The starting design is a 72-residue helical minibinder set against a bacterial sterol carrier protein.

Target sequence: MSDIGGIVAGIKEKMKAEPDRVAKLAGLTATYQFNLSGEGGGGFYVSIADGVATIEEGTIDSPKCTVSVSLDNFTKITEGKLNPTAAFMSGQLKVSGDMSLAMKLQSIIG

Starting binder: SKAEAALVKLGLAFDEEEREEILDNYTRDELIEIAELLDEHFPEFAYDEDFEKMSKDELKKIIKERVKKINQ

Predicted complex (target, then binder):
Amino acid sequence: MSDIGGIVAGIKEKMKAEPDRVAKLAGLTATYQFNLSGEGGGGFYVSIADGVATIEEGTIDSPKCTVSVSLDNFTKITEGKLNPTAAFMSGQLKVSGDMSLAMKLQSIIG
Amino acid sequence: SKAEAALVKLGLAFDEEEREEILDNYTRDELIEIAELLDEHFPEFAYDEDFEKMSKDELKKIIKERVKKINQ
């Protein structure tokens, strides 16, 4: 299992275990691309429509919102060792595209 | 823009306490820009208020309530 495959599986399990996350995505139609740089990195994307989230490895064409961060820093964020707002302010985490879609990021990966 | 960056910070924030701290760092005029940007991108939750007549504290309250609705 690749590092990206493990991350995708983890997000899927979180969505299953926490149905409130899916409820918070109701009414949203968007695709988020996550690019994790560095050794073991790669891409995955989250497609949201009709209150359903699907998560896939790889790169999707024309995502509405792109999040770029190193795999190491992404791991630290998920472990609670790096605050994602601080990472954004320092440039360690970058958001491009429709910045308003960042409003839903905690529901997706939080 | 500064307002767009604020939306990102608000979306990445962990809880209402962190959102309050984020908004405390903006001027009244910047809070108006943030509120207008939220109305532009989330028109289904748009405010029916004249932001130019609101205090900084009123703007912070409305923005927090709006972000909460967007995330429900």

Every structure and outcome here comes from computational prediction, not from measurement.

Binder helix 1 supplies most of the interface. Its Ala5, Val8, Lys9 and Leu12 gather around target Phe88, while its Glu4 meets target Met99 and its Leu7 and Leu10 meet target Met103. Binder Glu18, in helix 2, hydrogen-bonds to target Asn83 and Thr85. Binder His41, Phe42 and helix 4 together cover target Ser100, Met103 and Lys104.

## Trial 1: position 71

After p.Asn71Glu, in helix 4, the binder is predicted to roughly match the affinity of the running best, here the starting design. Asn71 hydrogen-bonds to the backbone of target Met103, whereas glutamate only grazes that area. Binder Ile70 gains contact with Met103, which may compensate. Asn71 stays.

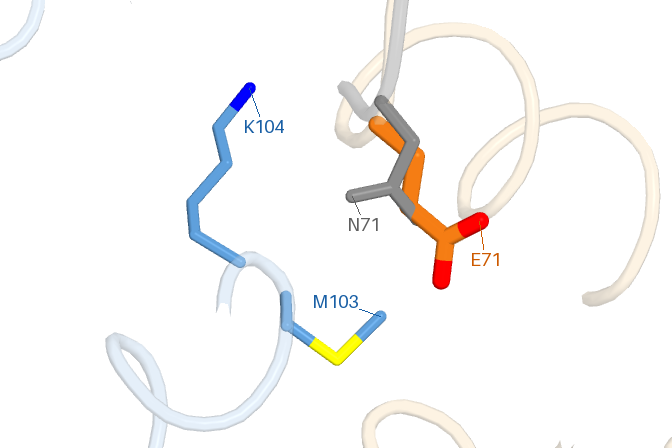
The p.Asn71Glu replacement, with the old side chain gray, the new one orange, and target Met103 and Lys104 blue. The close-ups each come from a single predicted structure, whose polar contacts are dashed; the discussion ignores those that don't recur across predictions.

## Trial 2: positions 13, 18 and 22

The predicted binding verdict on p.Ala13Ser, p.Glu18Asp and p.Ile22Tyr together: greatly worsened. Beforehand, binder Ala13 (loop) and Ile22 (helix 2) skim target Thr85, and Glu18 bonds to target Asn83 and Thr85. The variant cannot be placed reliably. Aspartate may fall short of its partners, or tyrosine may crowd the site, but the effects are inseparable. All three are dropped.

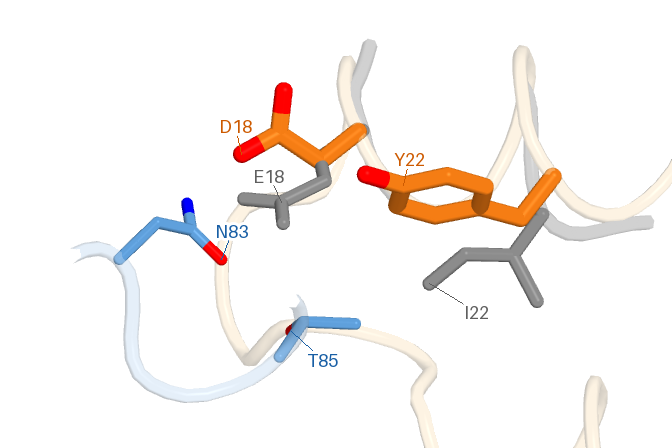
The p.Glu18Asp and p.Ile22Tyr replacements, overlaid on the earlier pose beside target Asn83 and Thr85.

## Trial 3: position 42

The takeaway for p.Phe42Tyr is that predicted binding holds steady. Either ring at this loop position rests against target Ser100 and Met103. Tyrosine adds a hydrogen bond to the Ser100 backbone, perhaps only repaying the cost of taking its hydroxyl out of water. Phe42 stays.

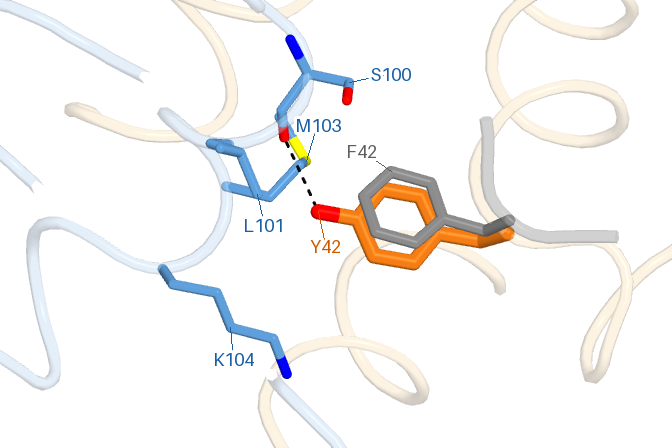
The p.Phe42Tyr replacement near target Ser100, Leu101, Met103 and Lys104.

## Trial 4: position 42

Versus the running best, p.Phe42Gln is predicted to bind worse. Glutamine keeps no stable contact where the ring meets target Ser100 and Met103, and neighbouring binder His41 loses its hydrogen bond to Ser100. Since tyrosine is tolerated, the ring's broad nonpolar face seems to be what matters. The replacement is discarded.

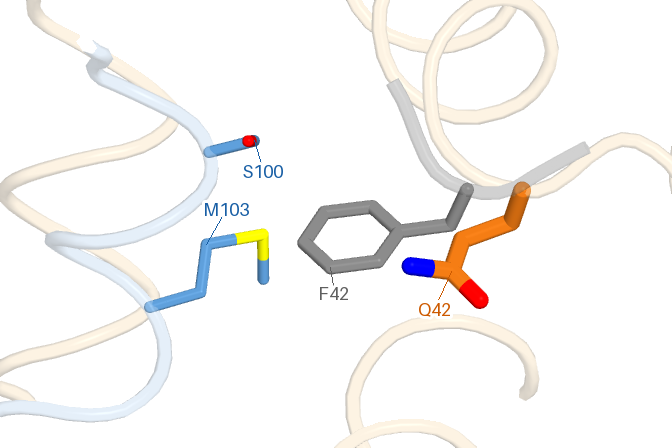
The p.Phe42Gln replacement beside target Ser100 and Met103.

## Trial 5: position 11

After p.Gly11Ser, the binder is expected to show a large loss in affinity. Gly11, in helix 1, lies just within reach of target Ala102, Met103 and Gln106; with serine, no dependable binding arrangement emerges. Having no side chain, glycine lets helices approach closely, so even serine is probably too big here. Gly11 stays.

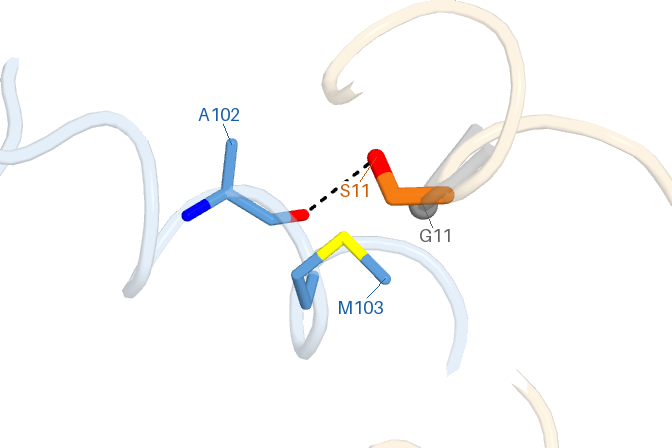
The p.Gly11Ser replacement opposite target Ala102 and Met103.

## Trial 6: position 7

The computed binding verdict on p.Leu7Met: steady. This helix 1 side chain keeps contact with target Ser100 and trades target Met103 for Met99, while binder Ile70 picks up Met103. One hydrophobic contact apparently substitutes for another. Leu7 is retained.

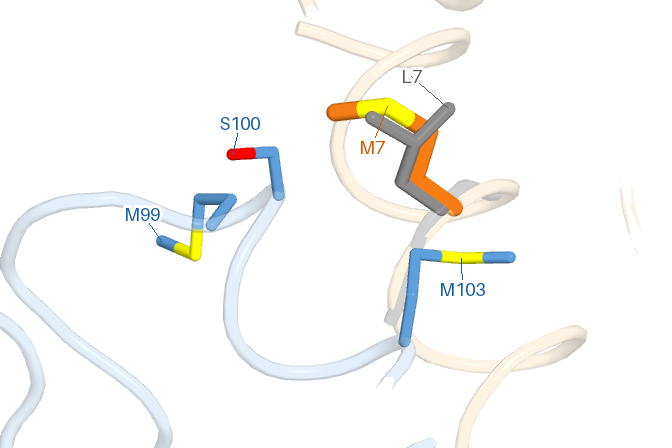
The p.Leu7Met replacement among target Met99, Ser100 and Met103.

## Trial 7: position 9

The takeaway for p.Lys9Leu is that predicted binding improves. Both side chains reach from helix 1 to target Thr85, Phe88 and Met89, so the likely difference is chemical: leucine covers this largely nonpolar patch without bringing a charge near it. This variant becomes the running best.

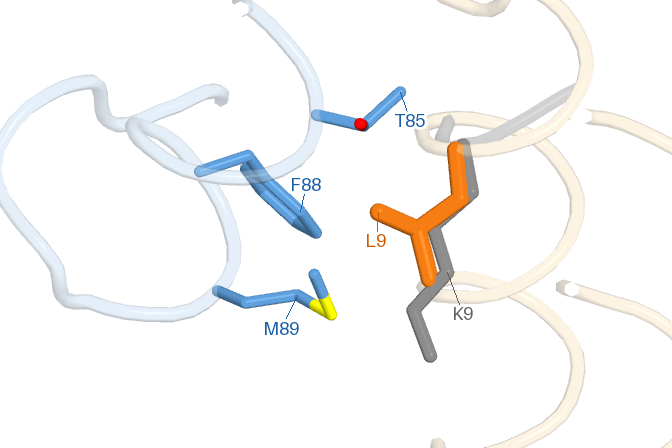
The p.Lys9Leu replacement against target Thr85, Phe88 and Met89.

## Trial 8: position 18

Versus the running best, p.Glu18Gly is modelled as binding far worse. The hydrogen bonds to target Asn83 and Thr85 vanish, and some helix 1 contacts lapse, including binder Leu12's backbone bond to target Gln106. Glutamate appears to be a polar anchor, although glycine may also destabilize helix 2. Glu18 stays.

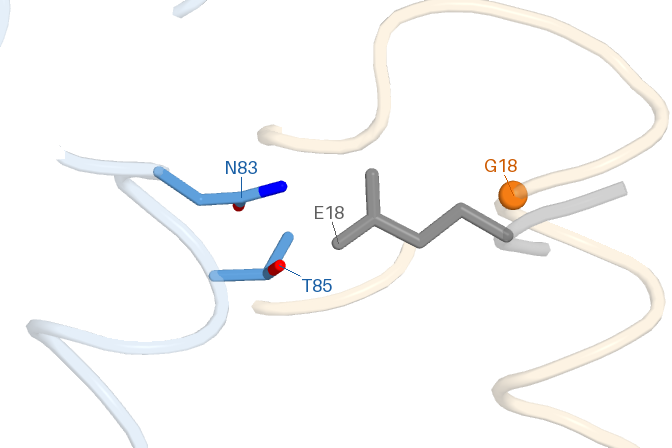
The p.Glu18Gly replacement near target Asn83 and Thr85.

## Trial 9: position 5

After p.Ala5Asn, in helix 1, predicted affinity is on a par with the running best. Both residues lean on target Phe88. The same helix 1 contacts lapse as in trial 8, suggesting that they do not account for the decline there. Asparagine is not adopted.

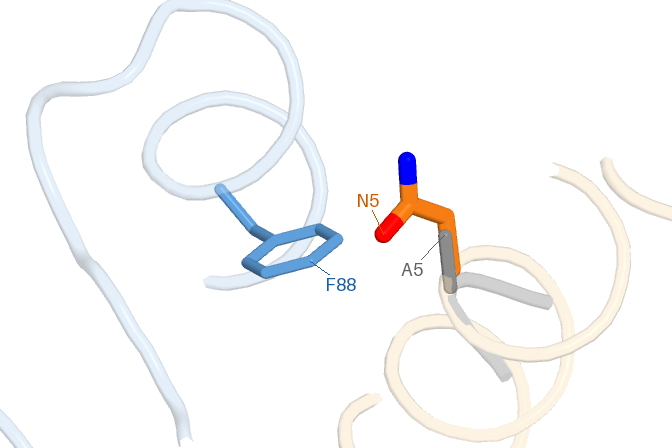
The p.Ala5Asn replacement beside target Phe88.

## Trial 10: positions 5, 14 and 41

The predicted binding verdict on p.Ala5Asp, p.Phe14Gln and p.His41Asn together: improved. Binder residue 5 still meets target Phe88. Loop residue 14 loosens its contact with target Pro84 and Gln106, and residue 41, in helix 3, gives up its hydrogen bond to target Ser100. Binder Leu12 newly reaches target Leu93. These changes, mostly losses, do not explain the gain, and no single replacement can be credited. All three enter the running best.

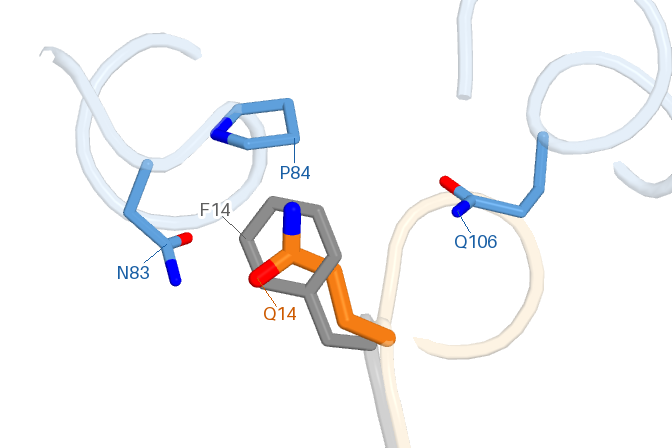
The p.Phe14Gln replacement near target Asn83, Pro84 and Gln106.

## Trial 11: position 12

The takeaway for p.Leu12Lys is that predicted binding deteriorates sharply. Leu12 extends from helix 1 into a hydrophobic cluster of target Pro84, Phe88, Leu93 and Leu105. The lysine variant finds no trustworthy placement, plausibly because burying a charge there is costly. Leu12 stays.

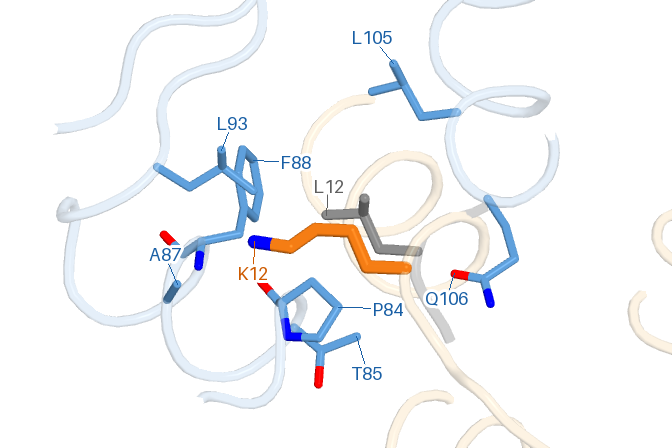
The p.Leu12Lys replacement, overlaid on the earlier pose among target Pro84, Phe88, Leu93 and Leu105.

## Trial 12: position 41

Versus the running best, p.Asn41Trp is expected to bind about equally well. Tryptophan settles against target Met99 and Ser100, which asparagine only brushes. However, binder Glu4, Leu7 and Val8 lose contact with target Met99, Met103 and Val95, respectively, so gains and losses may cancel. Asn41 remains.

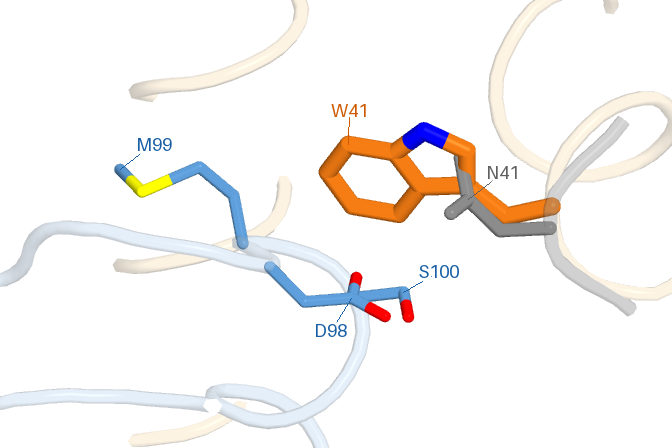
The p.Asn41Trp replacement beside target Asp98, Met99 and Ser100.

## Trial 13: position 71

After p.Asn71Asp, computed affinity stays level with the running best. Asn71 now sits only loosely by target Lys24, Met103 and Lys104, and aspartate just grazes Lys24. As with glutamate, a negative charge seems to gain nothing from these lysines. It is not kept.

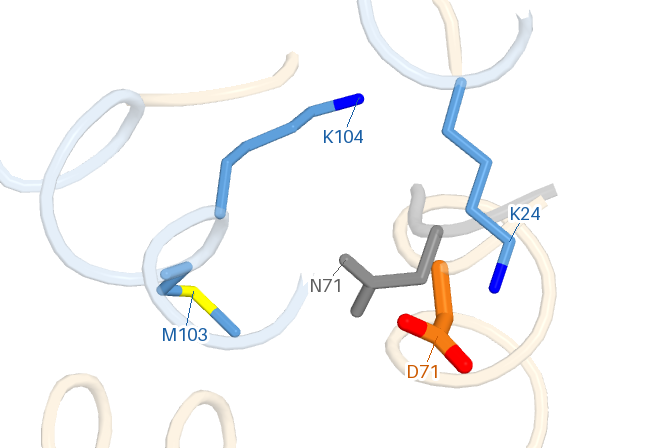
The p.Asn71Asp replacement near target Lys24, Met103 and Lys104.

## Trial 14: position 12

The modelled binding verdict on p.Leu12Val: worsened. Valine keeps target Pro84 and Leu105 and adds Thr85, but no longer reaches Phe88 or Leu93. The site seems to need leucine's length as well as its hydrophobicity, and valine is also a poorer helix former. Leucine is retained.

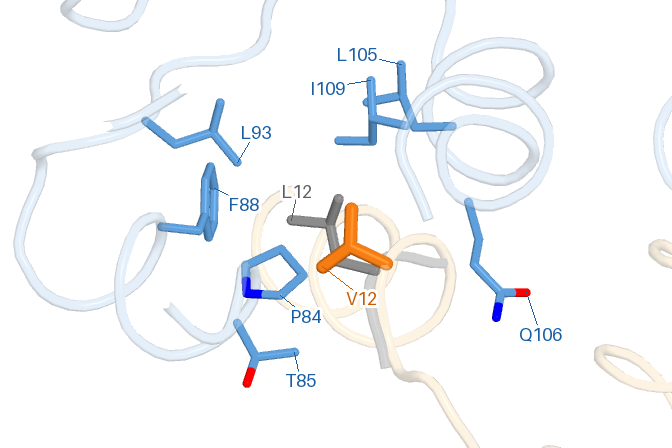
The p.Leu12Val replacement among target Pro84, Thr85, Phe88, Leu93 and Leu105.

## Trial 15: position 71

The takeaway for p.Asn71Leu is that predicted binding improves. Like asparagine, leucine only skims target Lys24, Met103 and Lys104. Elsewhere, backbone hydrogen bonds form from binder Leu12 to target Gln106 and from binder Asn41 to target Ser100, while that from binder Ile70 to target Lys104 disappears. Leucine's own contacts do not explain the result; a subtle reseating of the binder might. Leu71 joins the running best.

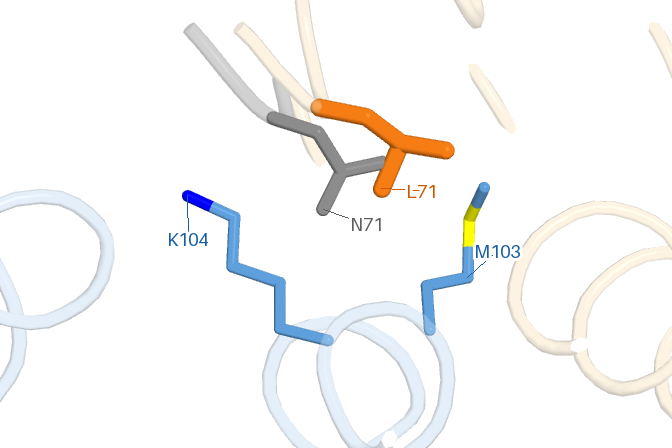
The p.Asn71Leu replacement beside target Met103 and Lys104.

## Trial 16: positions 4, 13 and 41

Versus the running best, the combination of p.Glu4Leu, p.Ala13Asn and p.Asn41Ser is predicted to bind far worse. In the binder, residue 4 still meets target Met99, Asn13 gains a hydrogen bond to target Thr85, and residue 41 loses its backbone bond to target Ser100. Binder Glu18 loses its bonds to target Asn83 and Thr85. Asn13 may displace that anchor, though its effect is not isolated. None is kept.

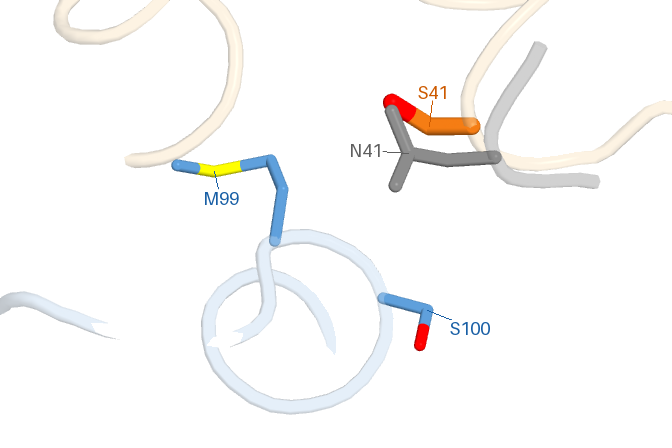
The p.Asn41Ser replacement near target Met99 and Ser100.

## Trial 17: position 5

After p.Asp5Lys, the binder is expected to lose affinity relative to the running best. Both residues lie against target Phe88, so contacts offer no explanation. With alanine, asparagine and aspartate all accommodated, positive charge or extra length may be the problem. Asp5 stays.

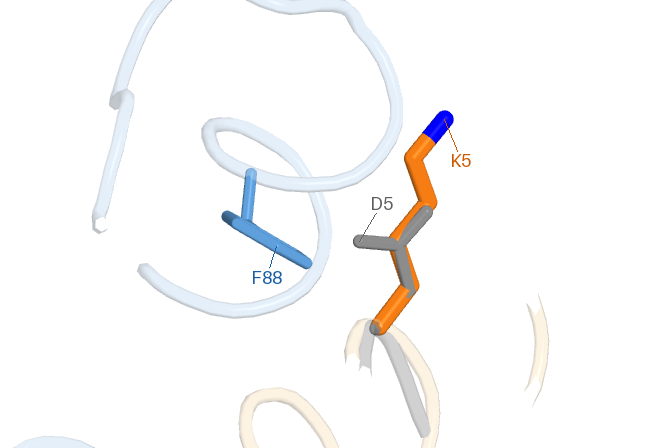
The p.Asp5Lys replacement against target Phe88.

## Trial 18: positions 5, 9 and 41

The predicted binding verdict on p.Asp5Arg, p.Leu9Gln and p.Asn41Tyr together: greatly worsened. Binder residues 5 and 9 keep their partners around target Phe88. Residue 41 exchanges its bond to target Ser100 for contact with target Met99, which binder Leu7 and Val8 both lose. Positive charge at 5 and polarity at 9 fit earlier trends, but the blame cannot be apportioned. All three are dropped.

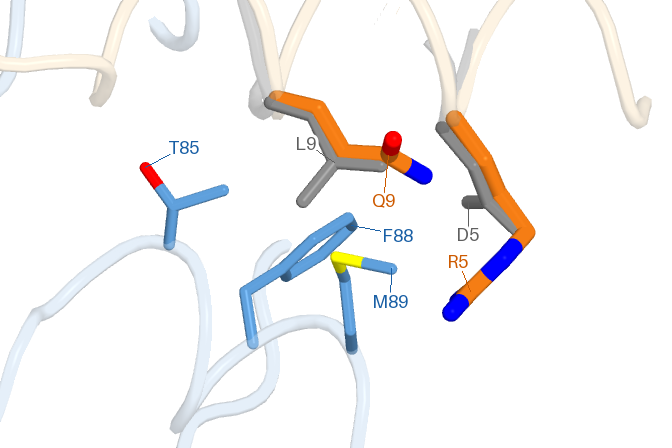
The p.Leu9Gln and p.Asp5Arg replacements beside target Thr85, Phe88 and Met89.

## What this target wants

The overall best is the design from trial 15, carrying p.Ala5Asp, p.Lys9Leu, p.Phe14Gln, p.His41Asn and p.Asn71Leu. It is predicted to bind far better than the start, with a confidently modelled interface.

Final binder: SKAEDALVLLGLAQDEEEREEILDNYTRDELIEIAELLDENFPEFAYDEDFEKMSKDELKKIIKERVKKILQ

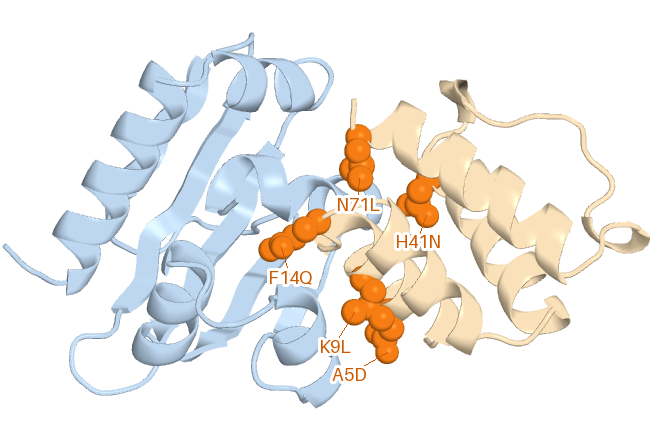
The final complex, with the target pale blue, the binder pale orange, and side chains that differ from the start as orange spheres.

The predictions favor a binder helix whose nonpolar face covers target Phe88, Met89, Met99 and Met103. That means leucine at binder positions 9 and 12, leucine or methionine at 7, and glycine at 11; binder Val8 is central too, though untested. Flanking this face, they favor Glu18 bonded to target Asn83 and Thr85, and an aromatic ring at binder position 42 against target Ser100 and Met103. At the binder's edge, leucine is preferred at 71, while Asp5, Gln14 and Asn41 improve on the original residues as a set.

The predictions argue against a side chain at binder position 11, a charged or shorter one at 12, a long, positively charged one at 5, losing the ring at 42, and disturbing the Glu18 hydrogen bonds.